A leucine on a loop, with a second leucine beside it, is the most distinctive residue of this site on the F5/8 type C domain of the non-catalytic subunit of pseutarin-C, a venom prothrombin activator. The binder is a helical minibinder of 91 residues. All structures and binding effects described here are computed, and none has been measured.

Target sequence: CKLPMGLASGIIQDSQISASGHVGYWEPKLARLNNTGKYNAWSIIKKEHEHPWIQIDLQRQVVITGIQTQGTVQLLQHSYTVEYFVTYSEDGQNWITFKGRHSETQMHFEGNSDGTTVKENHIDPPIIARYIRLHPTKFYNRPTFRIELLGC

Starting design: QREREAKRFRRDYRKKYRELKEAGSEKQARILARAAKNPKFMEIVRLLNKLGIKNAAENLADVVIDYRYYEGEPIESILDRLLRALEKALQ

Computed backbone of the complex, before any changes:
């Protein structure tokens, strides 16, 4: 169960994508894997004491088994998320931190090392939820995402 | 001809400046005006054109405004790192 869930294809609608904020025109709706254009990703300025996140509302309970991420490049300037953690929810209010099979603490995922290459992370055990958030914790230049979710 | 390049640059600059003023983006317009006076701005536009990047002046203006307005990065710093990156890419 590793099917693209529809960020890249557009099956997931713009209204289903939200975030803690964004910088300029780098809006959450643009956080779609392989998106192109002048502004082609979600990006944000991380301020001290603030914890950025981007959220996808899948509108029903789904099984998520993988996450693909990219950063972005604009006029040779790379921006990308180097590490992130994941939370998920059924109701959009009460959030569970993903910890994997073997940990009592949040699992950090290795993210990207440039603005172009797709990085895939496996989600084990699968997340069963309606809402998922990615929370950048380390980044180059700015926290930045283009995303695809894998599952069924 | 150099005269054509300068005329094109001035036309593109004025268009972007006017667009910002019409949108009520006064701070961004002032940032653009100050950045465009720096010789490195036009040099970067020339290098972007060499790379085949369309709308080079507009794209550069957008990037300079993005970093100066939202992050407070000094204009000289923005232009320096862009120029270094472009010179490296062309060498």
């Amino acid at each position: 169960c590793k099917l693209p869930m529809g960020l890249a294809s557009g099956i997931i609608q713009d209204s289903q994508i939200s975030a803690s904020g964004h910088v300029g025109y780098w809006e959450p709706k643009l956080a779609r894997l392989n998106n192109t254009g002048k502004y082609n990703a979600w990006s944000i300025i991380k301020k001290e004491h603030e914890h950025p996140w981007i959220q996808i509302d899948l509108q029903r309970q789904v099984v998520i088994t993988g996450i693909q991420t990219q950063g972005t490049v604009q006029l040779l300037q790379h921006s990308y998320t180097v590490e992130y953690f994941v939370t998920y929810s059924e109701d959009g209010q009460n959030w569970i931190t993903f910890k994997g099979r073997h940990s009592e603490t949040q699992m950090h995922f290795e993210g990207n090392s440039d603005g172009t290459t797709v990085k895939e992370n496996h989600i084990d055990p699968p997340i069963i939820a309606r809402y998922i958030r990615l929370h950048p914790t380390k980044f180059y230049n700015r926290p930045t995402f283009r995303i695809e979710l894998l599952g069924c | 001809q150099r005269e054509r390049e300068a005329k094109r640059f001035r036309r593109d600059y004025r268009k972007k400046y006017r667009e910002l003023k019409e949108a009520g983006s006064e701070k961004q317009a002032r940032i653009l005006a100050r950045a465009a006076k720096n010789p490195k701005f036009m040099e970067i536009v020339r290098l972007l054109n060499k790379l085949g990047i369309k709308n080079a002046a507009e794209n550069l203006a957008d990037v300079v405004i993005d970093y100066r307005y939202y992050e407070g990065e000094p204009i000289e710093s923005i232009l320096d790192r862009l120029l270094r990156a472009l010179e490296k890419a062309l060498q």

At the start, binder helices 3, 4 and 5 surround those leucines, target L75 and L76, and helix 4 also reaches target K38, R142, V23 and G24. Each variant is made from and compared with the working design, the best so far. Mutations always refer to the binder.

D66Y replaces a helix 4 aspartate that forms a salt bridge with target R142. The predicted effect is strongly negative, and no reliable binding pose emerges. A tyrosine probably costs both a useful charge and more room than the position offers.

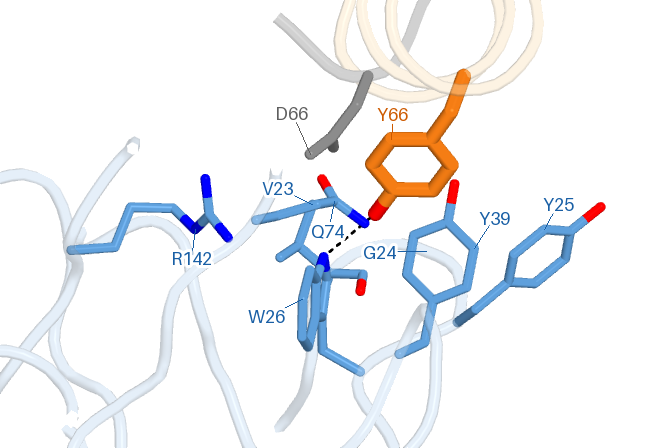
D66Y near target Y39, Q74 and R142, with the old side chain gray, the new one orange and target residues blue. Only one of the repeated predictions is pictured each time, with dashes for its possible hydrogen bonds; the text counts only contacts that most of the models share.

D62A/D66S/E71Y/L86V changes three helix 4 acids and a helix 5 leucine. Binder D62 pairs with target K38, D66 and E71 pair with target R142, E71 also touches target I45, and L86 rests on target L76. The variant comes out far behind in the prediction and has no dependable pose. Removing three salt bridges is a plausible cause, though no single mutation can be blamed.

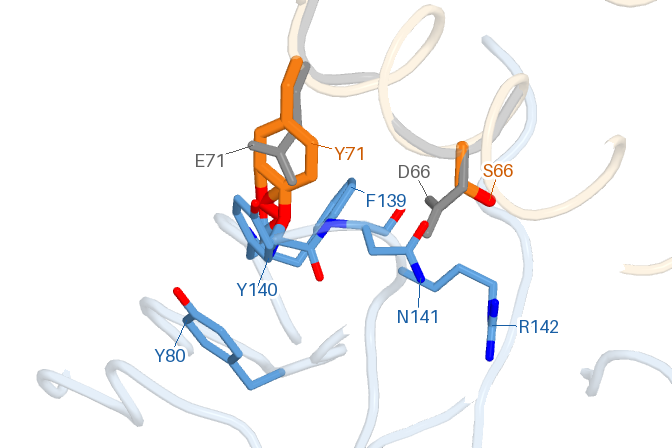
E71Y and D66S, with the old binder laid onto the new pose, near target Y80, Y140 and R142.

V63S/A85W alters a helix 4 valine lying against target Q74 and L75, and a helix 5 alanine against target L76. The pair is expected to reduce affinity sharply. The binder cannot be placed with confidence, so lost hydrophobic contact at serine and crowding by tryptophan both remain possible explanations.

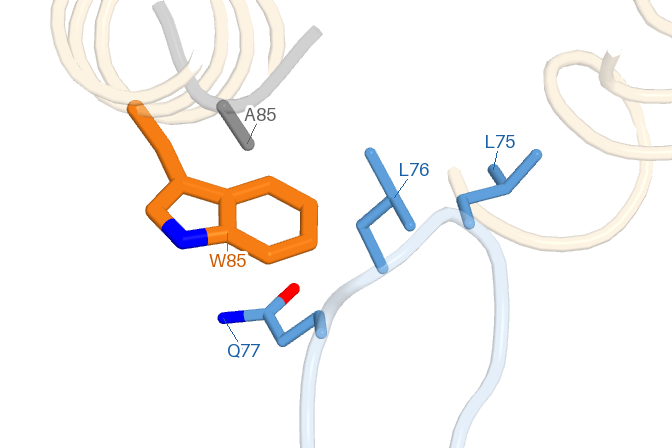
A85W beside target L75, L76 and Q77.

Y70Q exchanges the helix 4 tyrosine that covers target V23 and G24 for a flexible amide. It falls far behind in the prediction, without a settled pose. Glycine leaves the target backbone open to a flat ring, which glutamine probably cannot imitate.

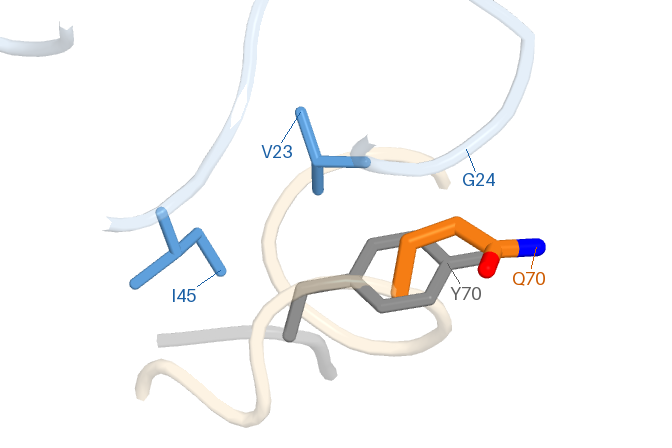
Y70Q with target V23, G24 and I45.

Y70I puts a branched hydrophobic side chain in place of the same ring over target V23 and G24. The predicted effect is again strongly negative, and the pose is uncertain. Together, the two substitutions suggest that this position needs aromatic shape as well as a nonpolar surface.

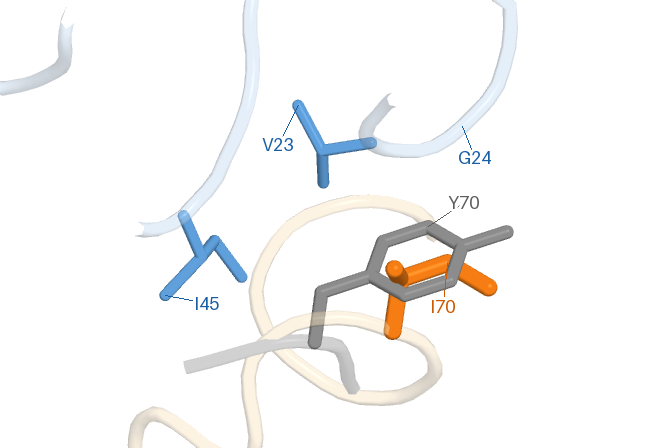
Y70I with target V23, G24 and I45.

N59R/E71M changes two helix 4 residues: N59 touches target L75, while E71 touches target I45 and pairs with R142. This variant is expected to reduce affinity. Binder R59 still meets L75, and M71 lies against target V23, I45 and R142. Binder D66 trades its R142 salt bridge for a hydrogen bond to target Y39, and binder E58 loses its bridge to target K38. An added arginine may be unwelcome on this positively charged surface, but its effect is not isolated.

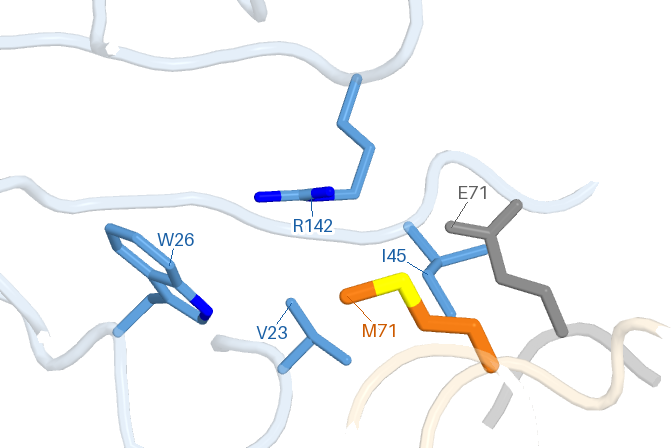
E71M among target V23, W26, I45 and R142.

D62M removes the helix 4 carboxylate paired with target K38. The prediction puts it far behind, with no trustworthy pose, so the starting sequence remains the working design. The likely reason is that methionine cannot balance the lysine's charge.

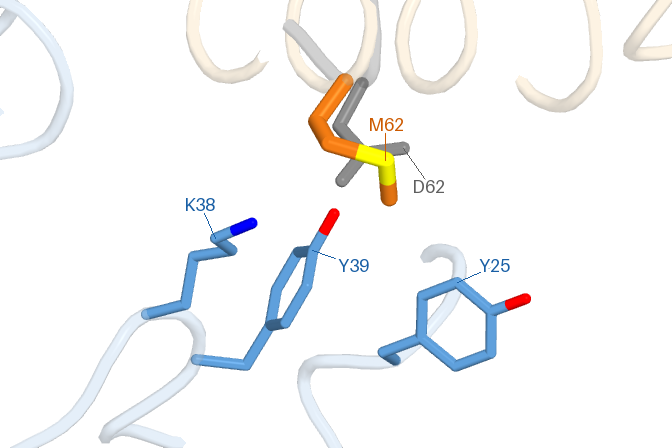
D62M near target Y25, K38 and Y39.

N59Q/Y70F lengthens the amide touching target L75 and takes the hydroxyl off the ring over target V23 and G24. The predicted effect is strongly positive, and this becomes the working design. Binder Q59 stays on L75, while F70 now covers target G24 and Y25. Binder D66 and Y67 gain hydrogen bonds to target Y39 and R142 respectively, although the salt bridges of binder E58 and D66 disappear. A better seated ring could explain the gain, but so could the longer reach of glutamine.

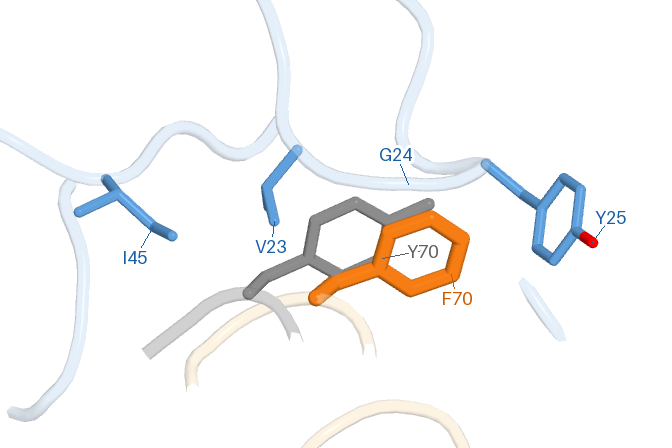
Y70F with target V23, G24, Y25 and I45.

L48A shortens a helix 3 leucine that rests on target L75. It is expected to reduce affinity greatly. Alanine hardly reaches L75, and binder Q59 and V63 lose their contacts with it too, which new contacts elsewhere do not offset. Binder L48 seems to support the whole enclosure around the target leucine.

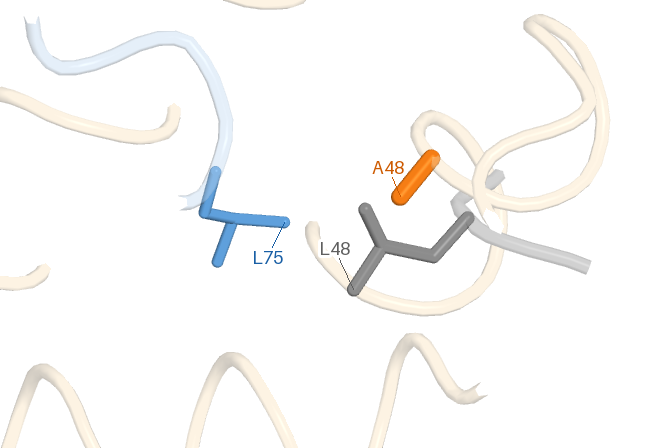
L48A beside target L75.

L51I/E71M/A85L/L86A spans three helices. Binder L51, on helix 3, only grazes target L76, and A85 now only grazes L76 and Q77. Binder L86 rests on L76, while E71 meets target I45 and pairs with R142. The variant comes out ahead in the prediction, and all four mutations are carried forward. Binder M71 contacts target V23, I45 and R142, and L85 fills in against target L76 and Q77, whereas I51 and A86 have little contact. Added nonpolar coverage probably outweighs the lost salt bridge. Since E71M also appears in a losing variant, it cannot take the credit alone.

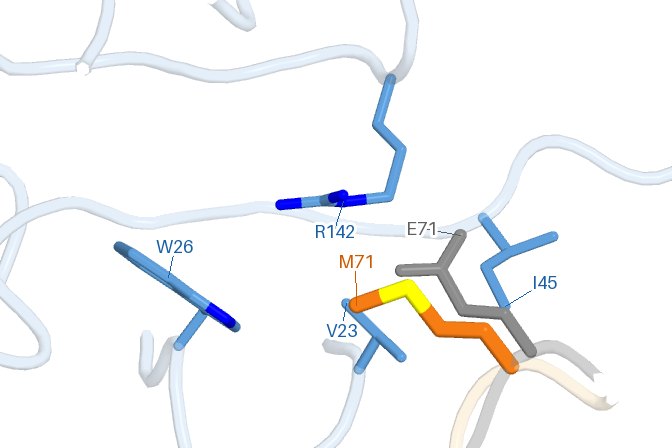
E71M with target V23, W26, I45 and R142.

D62M is now made in this working design, where the aspartate both lies against target K38 and pairs with its charge. The predicted effect is negative. This time the binder keeps a pose, with M62 against target K38 and Y39, and binder D66 gains hydrogen bonds to target W26 and Q74. In both backgrounds, methionine appears a poor exchange for the charge pair.

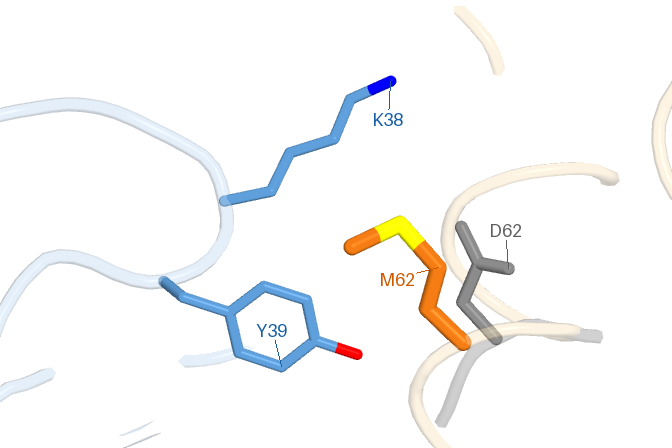
D62M beside target K38 and Y39.

K7R/A57L changes residues on helices 1 and 4 that have no lasting contact with the target. The prediction is essentially unchanged, and the working design stays. Neither new side chain engages the target, which probably explains the indifference.

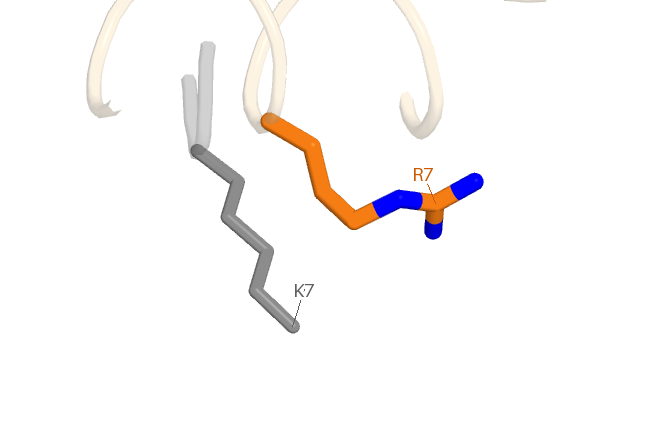
K7R, with no target residue close enough to be drawn.

I53M/F70Y/M71F/R81N alters four contacts: loop residue I53 on target L75 and L76, F70 on target G24 and Y25, M71 on target V23, I45 and R142, and the hydrogen bond from helix 5 residue R81 to target Q77. The combination comes out far behind in the prediction. Most contacts survive, though M53 loses L76 and binder D62 lies less closely against target K38, so the contacts do not explain the size of the drop. The restored hydroxyl at position 70 is one suspect among four changes.

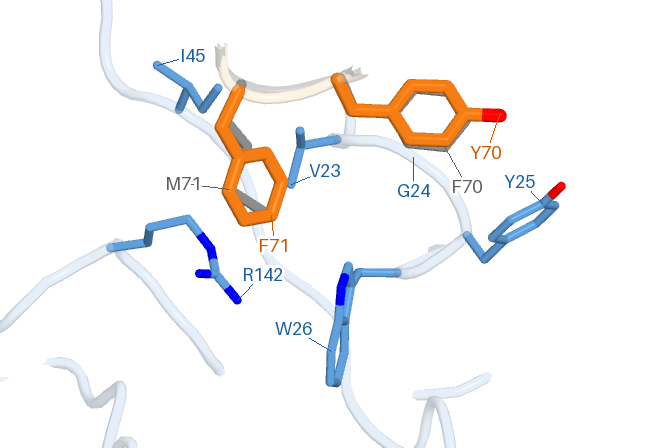
M71F and F70Y near target V23, G24, Y25, I45 and R142.

L48V/L82Q changes two leucines that touch target L75, with L82, on helix 5, also meeting target Q77. The predicted effect is neutral, and neither mutation is kept. Binder V48 holds on to L75, while Q82 only brushes its neighbours and binder I51 gains contact with target L76. Valine apparently retains enough of the bulk that alanine lacks at position 48.

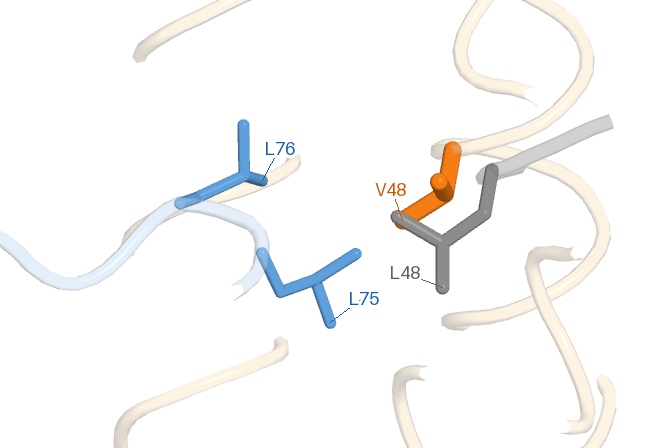
L48V beside target L75 and L76.

L82F replaces that same leucine against target L75 and Q77 with an aromatic ring. It is expected to enhance affinity slightly and joins the working design. Binder F82 touches the same two residues, while binder Y67 loses contact with Q77. The ring may fill the space a little better, though no new contact accounts for the gain.

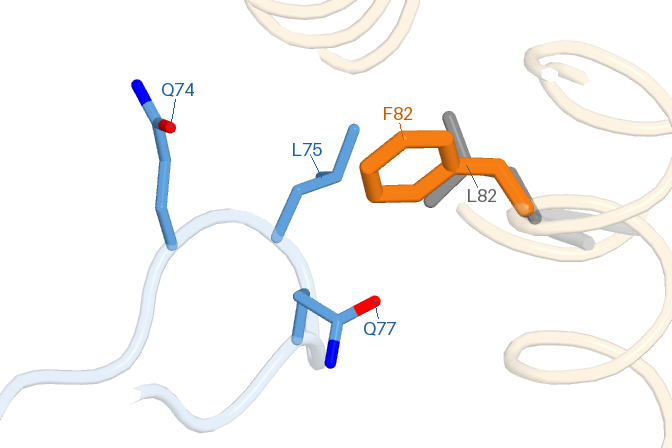
L82F with target Q74, L75 and Q77.

S25E/I51L/D66E/F82E changes a loop serine with no steady target contact, the isoleucine grazing target L76, the aspartate hydrogen-bonded to target Y39 and Q74, and the ring on target L75 and Q77. It comes out about level in the prediction and is not adopted. Binder E66 keeps both hydrogen bonds and also reaches target Y25, while E25 and L51 remain largely uninvolved. Binder E82 scarcely meets L75, and R81 loses its bond to target Q77. Gains and losses may cancel, or each may simply be small.

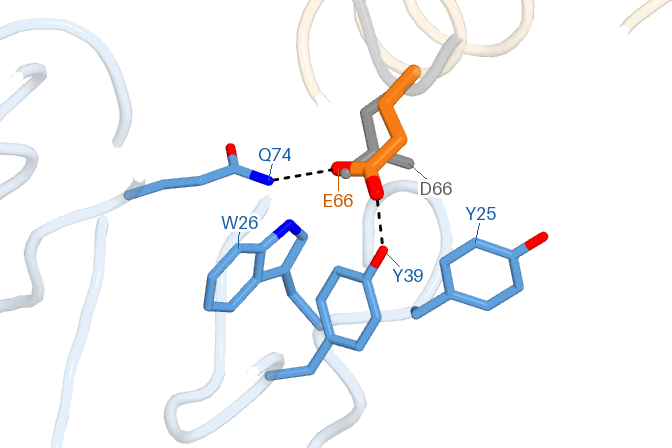
D66E among target Y25, W26, Y39 and Q74.

The best design overall carries L51I/N59Q/Y70F/E71M/L82F/A85L/L86A. It comes out far ahead of the start in the prediction, with a confidently modelled interface.

Final design: QREREAKRFRRDYRKKYRELKEAGSEKQARILARAAKNPKFMEIVRLLNKIGIKNAAEQLADVVIDYRYFMGEPIESILDRFLRLAEKALQ

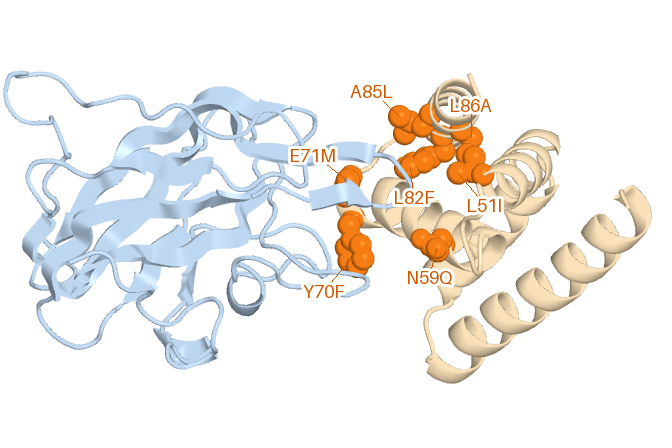
The whole final complex, with the target pale blue, the binder pale orange and side chains that differ from the start as orange spheres.

The predictions favor a largely hydrophobic enclosure for target L75 and L76, formed here by binder L48, I53, Q59, L60, V63, F82 and L85. Position 48 needs more bulk than alanine, with valine tolerated in a double mutant. Position 82 is more forgiving: phenylalanine has a slight edge, and polar residues pass in combination with other mutations.

Along helix 4, they favor an acid at 62 facing target K38, and a carboxylate at 66 that accepts hydrogen bonds from target Y39 and Q74. Position 70 needs an aromatic ring over target G24 and Y25. The best designs have phenylalanine there, glutamine at 59, methionine at 71 against target V23, I45 and R142, and leucine at 85, although none of these is tested alone. Binder Y67 and R81 complete the interface with hydrogen bonds to target Q77, N141 and R142. The changes to avoid, as modelled, are alanine at 48, loss of the charge at 62, a bulky ring at 66 and a nonaromatic side chain at 70.